# Designing a minibinder against a Leptospira DUF4279 protein

A β-sheet surface asks a helical binder to cover aliphatic and aromatic side chains without stranding the polar groups scattered among them. That is the problem at this site on a DUF4279 domain-containing protein from Leptospira, here faced by a 63-residue minibinder. All structures and binding outcomes below are computed predictions, with no experiment behind them.

Target sequence: MKYSNPSFPRSWALIAVSEPGLDVHEVTRTLGIRPDLSVNKGVPAISGKSVASSLWQIHSKRDASSPLEDHIQELLERIAPHRKEFQSFCEKHNVVLYCSVEFNNGNMEETTLSARTLLLLGNLRLKLSFHAWNVPERRRRSEDQN

Starting binder: MDIDFGDFSNEEALEALQEILREFFAKSPDDQSKIVRLTFIIKRAEDTGDFESAYKEAKKLFN

The two are predicted to dock like this:
Amino acid sequence: MKYSNPSFPRSWALIAVSEPGLDVHEVTRTLGIRPDLSVNKGVPAISGKSVASSLWQIHSKRDASSPLEDHIQELLERIAPHRKEFQSFCEKHNVVLYCSVEFNNGNMEETTLSARTLLLLGNLRLKLSFHAWNVPERRRRSEDQN
Amino acid sequence: MDIDFGDFSNEEALEALQEILREFFAKSPDDQSKIVRLTFIIKRAEDTGDFESAYKEAKKLFN
């Protein structure tokens, strides 16, 4: 396996459902979408404690160097065949699109979501939550620090 | 207690971080913002191979 060091801004996106009493297999069946991360209630952790709620997430398949818009559009494309089921689900359950963007500290950087993307999210009744981080400036990089 | 990832394979380190996520979710299932942040920390570790940095960030979330 080969790792990379993605260029800034670095972006990720996921859609999460987490509610007490929700069965992750029911979410999968209802939405017709397989999760990328799921935790069903009652599954023990390493500490011996079990989760009291269920967690269901789909993760964008785009890499970290892709603009945030591309991550969101990839998720929307996976939802599109199941749009009515997903919209109805969002009206009844706590479903959130989480976005993460990391900026290189000290730089003026931006990420843009198109008006079309914002409209599609609103039509789905899908909430958006934005996590933004400034990555600390690297020490002793002569090109950057001079 | 700190986890020393120096002896872990990449697969073992990833599994350990995923168990930290499950443990945090078990303790604080309503804190979705932090659960998701931990998910993103893990995804960054997968992309960069920097599992020690991910563990340090994850520890800060437990506080």
């Amino acid at each position: 396996m080969k790792y990379s060091n993605p260029s800034f801004p670095r972006s990720w996106a996921l859609i999460a459902v987490s509610e007490p009493g929700l069965d992750v297999h029911e979410v999968t069946r209802t939405l017709g979408i397989r999760p990328d991360l799921s935790v069903n209630k009652g599954v023990p952790a390493i500490s011996g404690k079990s989760v009291a709620s269920s967690l269901w997430q789909i993760h964008s398949k785009r890499d970290a160097s892709s603009p945030l818009e591309d991550h969101i559009q990839e998720l929307l494309e996976r939802i599109a065949p199941h749009r009515k089921e997903f919209q109805s689900f969002c009206e009844k359950h706590n479903v959130v699109l989480y976005c993460s963007v990391e900026f290189n500290n000290g730089n003026m950087e931006e990420t843009t979501l198109s008006a079309r993307t914002l409209l599609l999210l609103g039509n789905l009744r899908l909430k958006l939550s934005f996590h933004a981080w400034n990555v600390p400036e690297r020490r002793r990089r002569s090109e950057d620090q001079n | 207690m700190d986890i020393d990832f120096g002896d872990f394979s990449n697969e073992e380190a990833l599994e350990a971080l995923q168990e930290i996520l499950r443990e945090f979710f078990a303790k604080s299932p309503d804190d979705q913002s932090k659960i998701v942040r931990l998910t993103f920390i893990i995804k960054r570790a997968e992309d960069t191979g920097d599992f020690e940095s991910a563990y340090k960030e994850a520890k800060k979330l437990f506080n």

Each mutant is built on and compared with the working design, meaning the best binder so far. Mutations are always in the binder.

## The contact faces of helices 1 and 2

Phe25→Leu, in helix 1, leaves the predicted stability of the complex about the same. The phenylalanine lies against target Val39, Val51, Ser53, Ser54 and Leu55. Leucine keeps the aliphatic partners, gives up the serines and forms a backbone-to-backbone hydrogen bond with target Ala52. The gains and losses appear to cancel, and Phe25 stays.

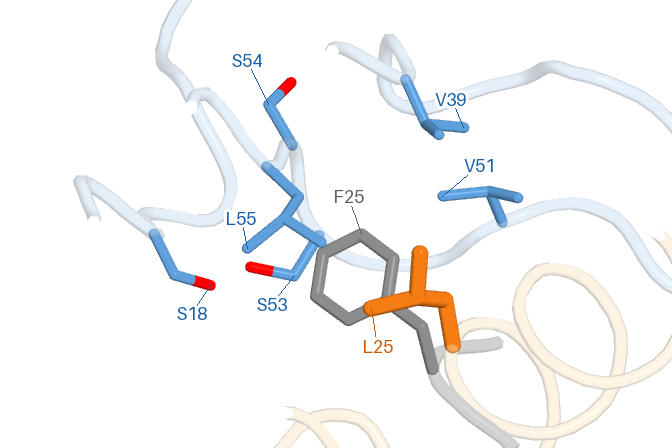
Phe25→Leu, with the old side chain in gray, the new one in orange, and target residues including Val39, Val51 and Leu55 in blue. Only one of the repeated predictions is pictured each time, with dashes for its possible hydrogen bonds; the discussion ignores those that don't recur across predictions.

Glu19→Asp, also in helix 1, is predicted to make little difference. Both acids touch target Ile46, so this contact seems to tolerate the loss of a methylene. The working design keeps Glu19.

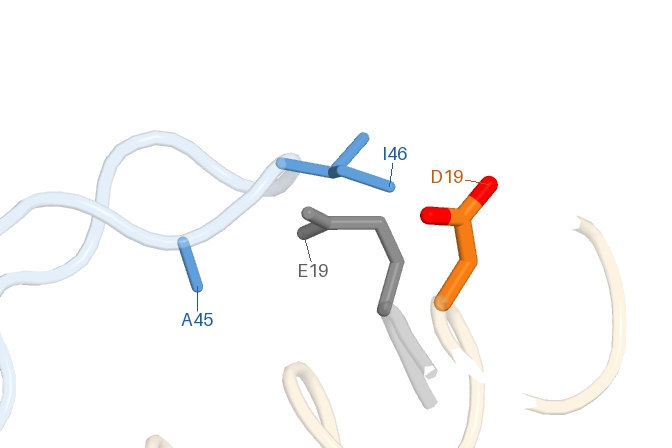
Glu19→Asp beside target Ala45 and Ile46.

In helix 2, Val36→Asn is predicted to destabilize the complex. Valine sits among target Leu14, Tyr98 and His131, whereas asparagine retains only Tyr98 and hydrogen-bonds to target Gln57. That bond probably fails to repay the lost packing and the cost of stripping water from an amide. The mutation is dropped.

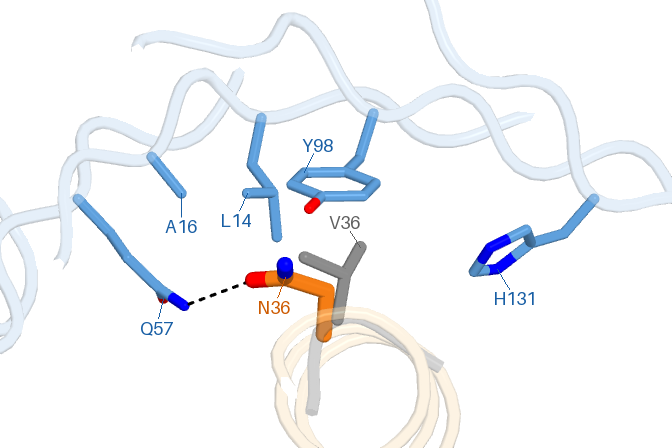
Val36→Asn among target Leu14, Gln57, Tyr98 and His131.

With Asn10→Ile in helix 1, predicted stability is essentially unchanged. Neither side chain makes a lasting contact with the target, so the added hydrophobic surface has no evident partner there. Asn10 remains.

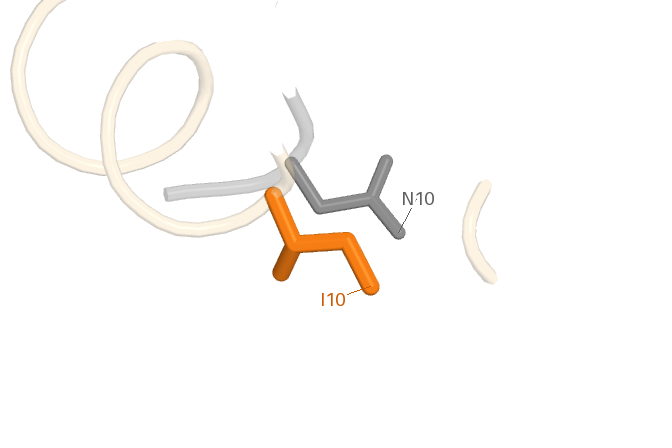
Asn10→Ile, with the old binder laid onto the new pose and no target residue near enough to draw.

## The end of helix 2 and target Trp12

Asp47→Ala is predicted to stabilize the complex. The aspartate hydrogen-bonds to target Trp12, while alanine only grazes that residue, target Ala64 and the target loop from Tyr3 to Pro6. Elsewhere, binder Leu21 meets target Leu37, and binder Gln32 gains hydrogen bonds to target Tyr98 and the backbone of target Ser18. The carboxylate may cost more to desolvate than its bond returns, or its removal may let the helices settle better. Ala47 enters the working design.

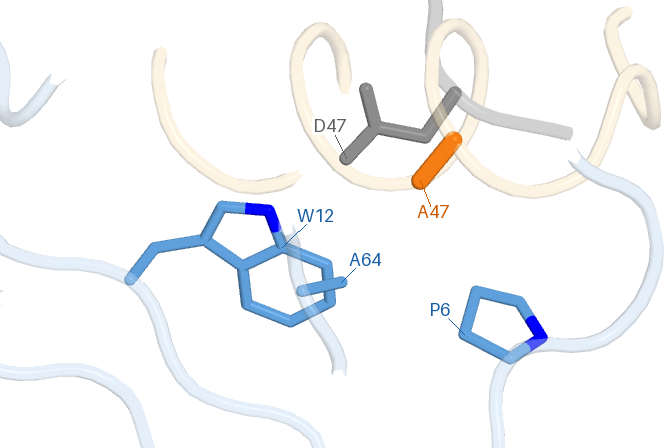
Asp47→Ala near target Pro6, Trp12 and Ala64.

One helical turn earlier, Lys43→Ala is predicted to destabilize the complex greatly. Lysine rests against target Trp12 and His59 and hydrogen-bonds to the histidine, but alanine reaches only Trp12. Binder Val36 and Phe40 also lose target His131, and binder Arg37 loses target Trp133. A long aliphatic stem with a polar tip probably helps to seat the whole helix, and Lys43 is retained.

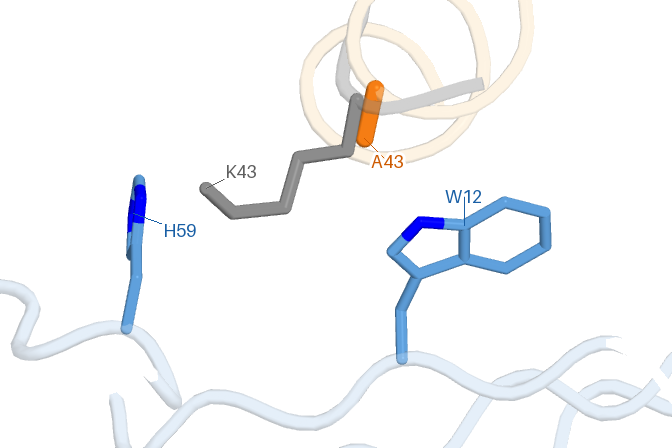
Lys43→Ala with target Trp12 and His59.

## Helix 1 and the patch around target Leu55

Phe25→His has no clear effect on predicted stability. The imidazole keeps target Val39 and Leu55 but lets go of Ser54. Binder Asn10 picks up target Tyr3 and binder Gln32 touches target Ala16, while binder Leu21 leaves target Leu37. A more polar ring thus seems tolerable here, though it is not adopted.

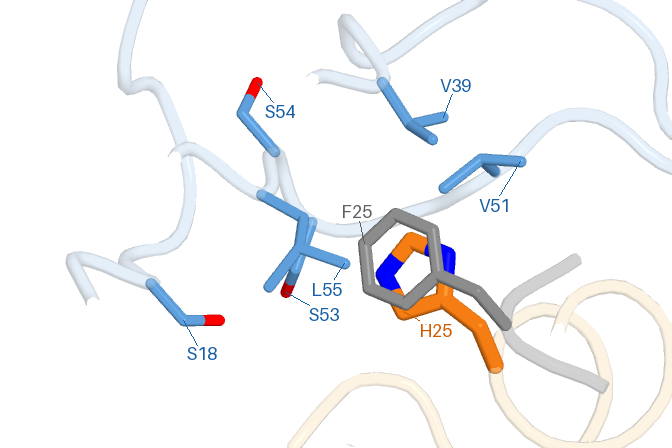
Phe25→His beside target Val39, Ser54 and Leu55.

Together, Leu17→Met, Phe25→Met, Val36→Ala and Leu38→Val are predicted to stabilize the complex. The flexible Met25 trades target Ser54 for Val51 and keeps Val39 and Leu55, giving it wholly aliphatic partners. Ala36 holds target Tyr98 but no longer reaches Leu14 or His131. Binder positions 17 and 38, in helices 1 and 2, have no persistent target contact before or after. Along helix 1, Glu19, Arg22 and Glu23 gain contact with target Ile46, Val51 and Ala45, respectively. No single mutation can take the credit, and all four are carried forward.

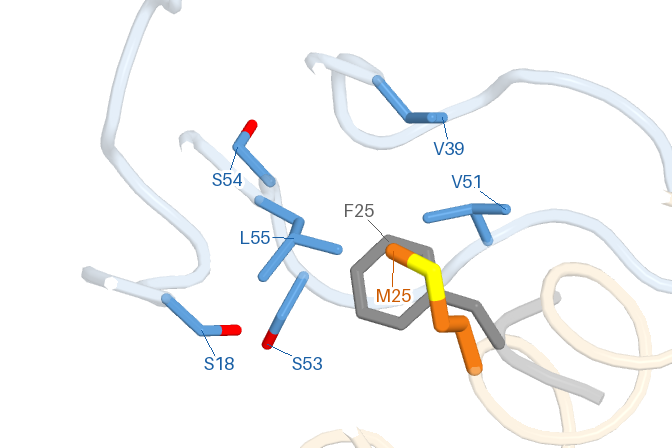
Phe25→Met beside target Val39, Val51 and Leu55.

On this background, Met25→Leu is predicted to stabilize the complex further. Leucine touches the same target Val39, Val51 and Leu55 and adds the backbone hydrogen bond to target Ala52. Binder Leu21 now lies against target Leu37 and Leu55, and binder Thr39 against target Gln57. The less flexible leucine may hold the helix in a better position. The Ala52 bond also appears in the neutral Phe25→Leu mutant, however, so the benefit probably depends on the residue replaced or on the surrounding sequence. Leu25 joins the working design.

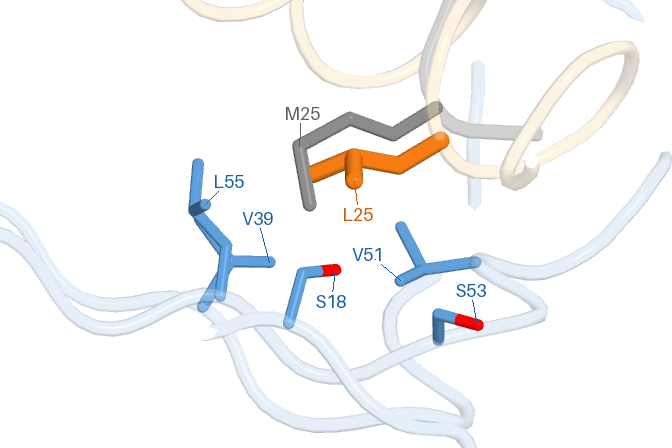
Met25→Leu with target Val39, Val51, Ser53 and Leu55.

## Both helices across the sheet

The mutant combining Leu21→Ile, Lys27→Asn, Gln32→Met and Arg37→Ala is predicted to form a complex about as stable as before. Ile21 only brushes target Leu37 and Leu55, and Ala37 gives up the arginine's hydrogen bond to target Ser100. In return, Asn27 bonds to target Lys49, while Met32 exchanges a hydrogen bond to target Ser18 for broader contact with target Ala16, Val17, Ser18 and Tyr98. Opposing effects may be hidden in the total, and none of the mutations is kept.

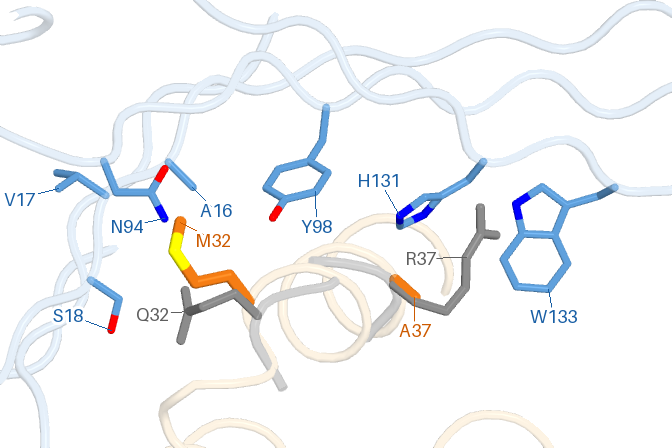
Gln32→Met and Arg37→Ala with target residues including Ser18, Tyr98, His131 and Trp133.

Glu23→Asp, Gln32→Glu, Ser33→Asp and Ile35→Leu are jointly predicted to destabilize the complex severely. In helix 1, Asp23 stays on target Ala45, Ile46 and Ser47 but loses the hydrogen bond to the Ile46 backbone. In helix 2, Glu32 switches from target Ser18 to Asn94 and Tyr98, Asp33 lacks the serine's bond to target His131, and Leu35 comes away from target Leu55. Adjacent new carboxylates may be costly to bury, though their effect cannot be separated from the lost packing. The set is discarded.

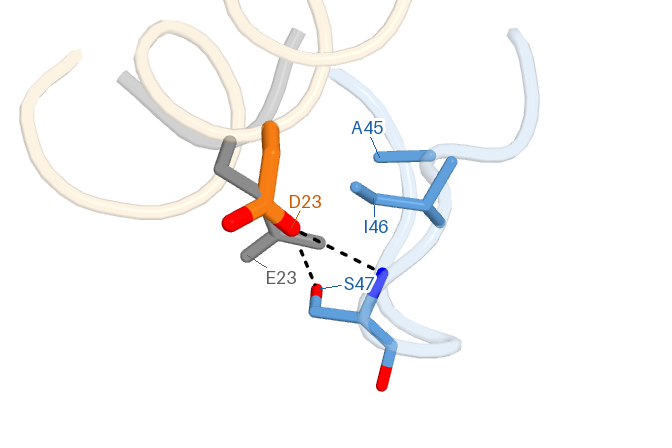
Glu23→Asp against target Ala45, Ile46 and Ser47.

Made alone, Leu21→Ile is predicted to destabilize the complex. Leucine spans target Leu37 and Leu55, whereas isoleucine keeps only Leu37, and binder Leu25 loses target Val39. Branching nearer the backbone seems to fit this patch less well, a cost that other mutations may offset in the earlier combination. Leu21 stays.

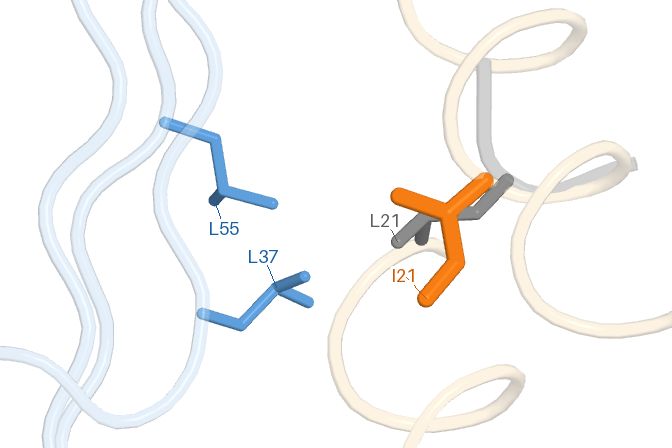
Leu21→Ile next to target Leu37 and Leu55.

For Thr39→Tyr, in the middle of helix 2, the prediction is a large destabilization. Threonine contacts target Leu14, Gln57 and His59 and hydrogen-bonds to Gln57. Tyrosine loses Gln57, and the bonds from binder Arg37 to target Ser100 and from binder Lys43 to target His59 disappear too. The ring is probably too bulky for the helix to lie close to the sheet, and Thr39 is kept.

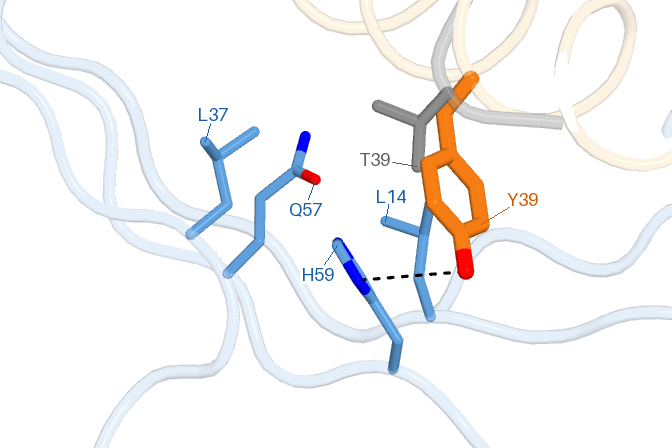
Thr39→Tyr among target Leu14, Leu37, Gln57 and His59.

Combining Leu25→Phe, Ile35→Ala, Glu46→Asp and Glu57→Met is predicted to destabilize the complex sharply. Phe25 spreads onto target Ser18, Ser53 and Ser54 but loses Val39 and the Ala52 backbone bond, while binder Leu21, Arg22 and Glu23 also shed contacts. Ala35 still touches target Leu55, Asp46 skims target Tyr3, and Met57, in helix 3, gains target Trp133 and Val135. A loosened helix 1 is a plausible cause, but no one mutation is isolated. The working design is unchanged.

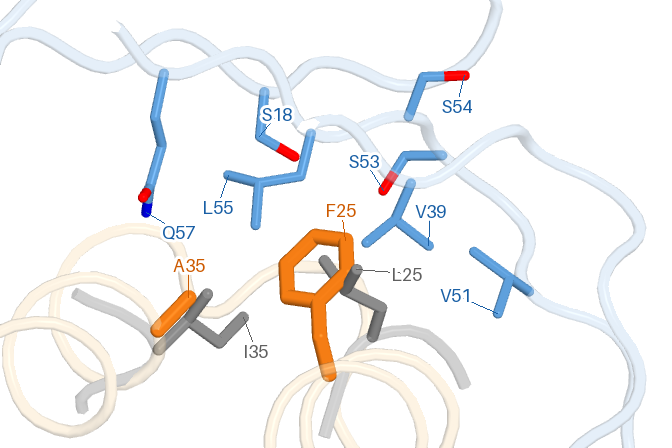
Leu25→Phe and Ile35→Ala with target residues including Val39, Val51, Leu55 and Gln57.

## Helix 2 over target Tyr98, Ser100 and His59

Arg37→Lys is predicted to destabilize the complex. Arginine hydrogen-bonds to target Ser100 and leans on His131, whereas lysine lies against target Trp133 instead. Binder Thr39 also loses target His59. Since the charge is preserved, the reach and bonding geometry of the guanidinium probably matter. Arg37 remains.

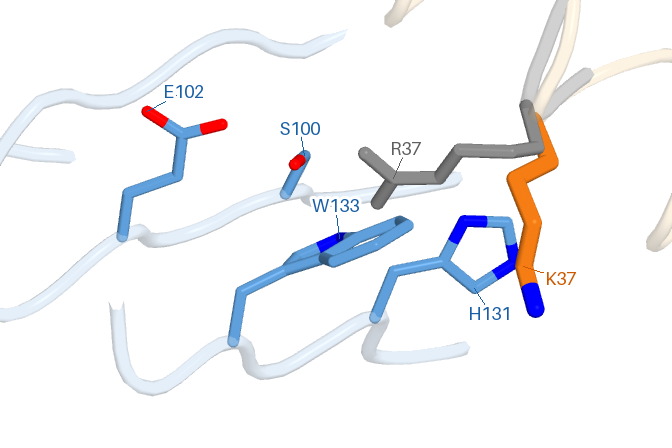
Arg37→Lys near target Ser100, Glu102, His131 and Trp133.

Ala36→Leu brings a large predicted destabilization. Leucine keeps target Tyr98 and adds Leu14, but binder Ser33 loses its bond to target His131, and binder Arg37 parts from target Ser100 and His131. The larger side chain likely props the helix away from the sheet, gaining contact at its neighbours' expense. The working design keeps Ala36.

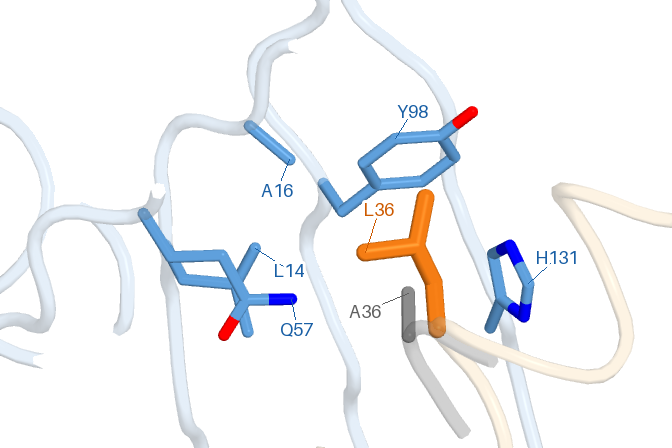
Ala36→Leu among target Leu14, Ala16, Tyr98 and His131.

With Arg37→Ile, the complex is predicted to be strongly destabilized. Isoleucine touches target His131 and Trp133, but its side chain cannot hydrogen-bond to Ser100, and binder Thr39 loses its packing against target Gln57 and His59. As with lysine, contact with Trp133 appears to be a poor substitute for the arginine's interactions. The mutation is not kept.

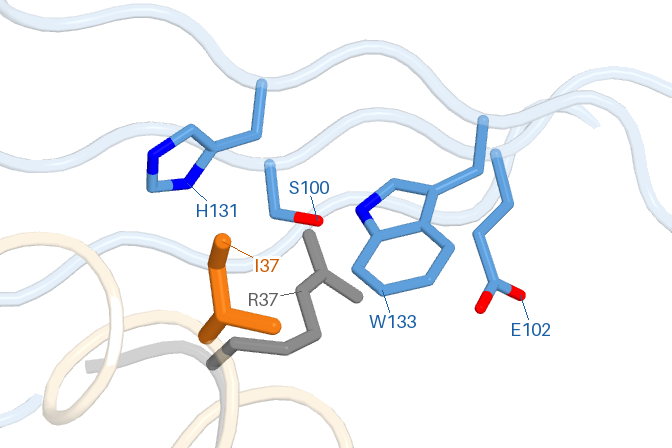
Arg37→Ile near target Ser100, His131 and Trp133.

Arg22→Ile, Thr39→Pro, Lys43→Asn and Asp50→Trp together are predicted to destabilize the complex greatly. In the working design, Arg22 in helix 1 touches target Val51, Thr39 and Lys43 bond to target Gln57 and His59, and the loop residue Asp50 just reaches target Arg138. The mutant cannot be placed reliably on the target, so its contacts are unknown. Proline may distort helix 2 and asparagine may be too short to replace lysine, but neither effect is isolated. All four mutations are dropped.

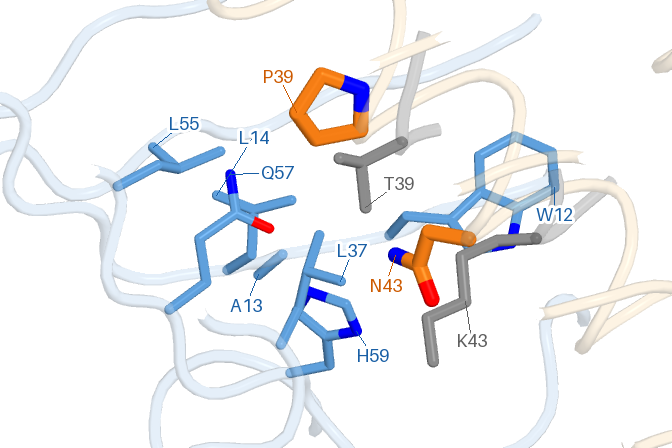
Thr39→Pro and Lys43→Asn with target residues including Trp12, Leu14, Gln57 and His59.

## The whole interface

The best design overall is the one produced by Met25→Leu. Relative to the starting binder it carries Leu17→Met, Phe25→Leu, Val36→Ala, Leu38→Val and Asp47→Ala. Its complex is predicted to be far more stable, and its interface is modelled with confidence.

Final binder: MDIDFGDFSNEEALEAMQEILREFLAKSPDDQSKIARVTFIIKRAEATGDFESAYKEAKKLFN

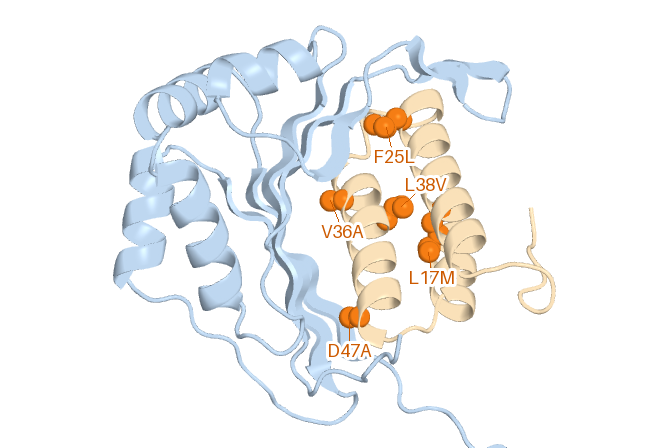
The final complex, with the target in pale blue, the binder in pale orange, and side chains that differ from the start as orange spheres.

On helix 1, the predictions favor leucines at binder positions 21 and 25, covering the aliphatic patch of target Leu37, Val39, Val51 and Leu55. Nearby, binder Glu23 hydrogen-bonds to the target loop at Ile46 and Ser47, although its contribution is never tested alone.

On helix 2, they favor polar side chains of the right reach: Arg37 for target Ser100, the compact Thr39 for target Gln57, and Lys43 for target Trp12 and His59. Alanine suits binder position 47 better than aspartate, and position 36 appears to need a small nonpolar residue. Binder Phe40 lies broadly across the sheet around target Trp12, Leu14 and Tyr98, and binder Arg44 forms a salt bridge with target Glu102. Neither is mutated, so their importance rests on the modelled contacts alone.

The predictions argue against β-branching at binder position 21, bulk at 36 or 39, an amide at 36, replacing Arg37 even with lysine, and trimming Lys43. Across this sheet, they favor side chains that fit their own place while leaving their neighbours' hydrogen bonds intact.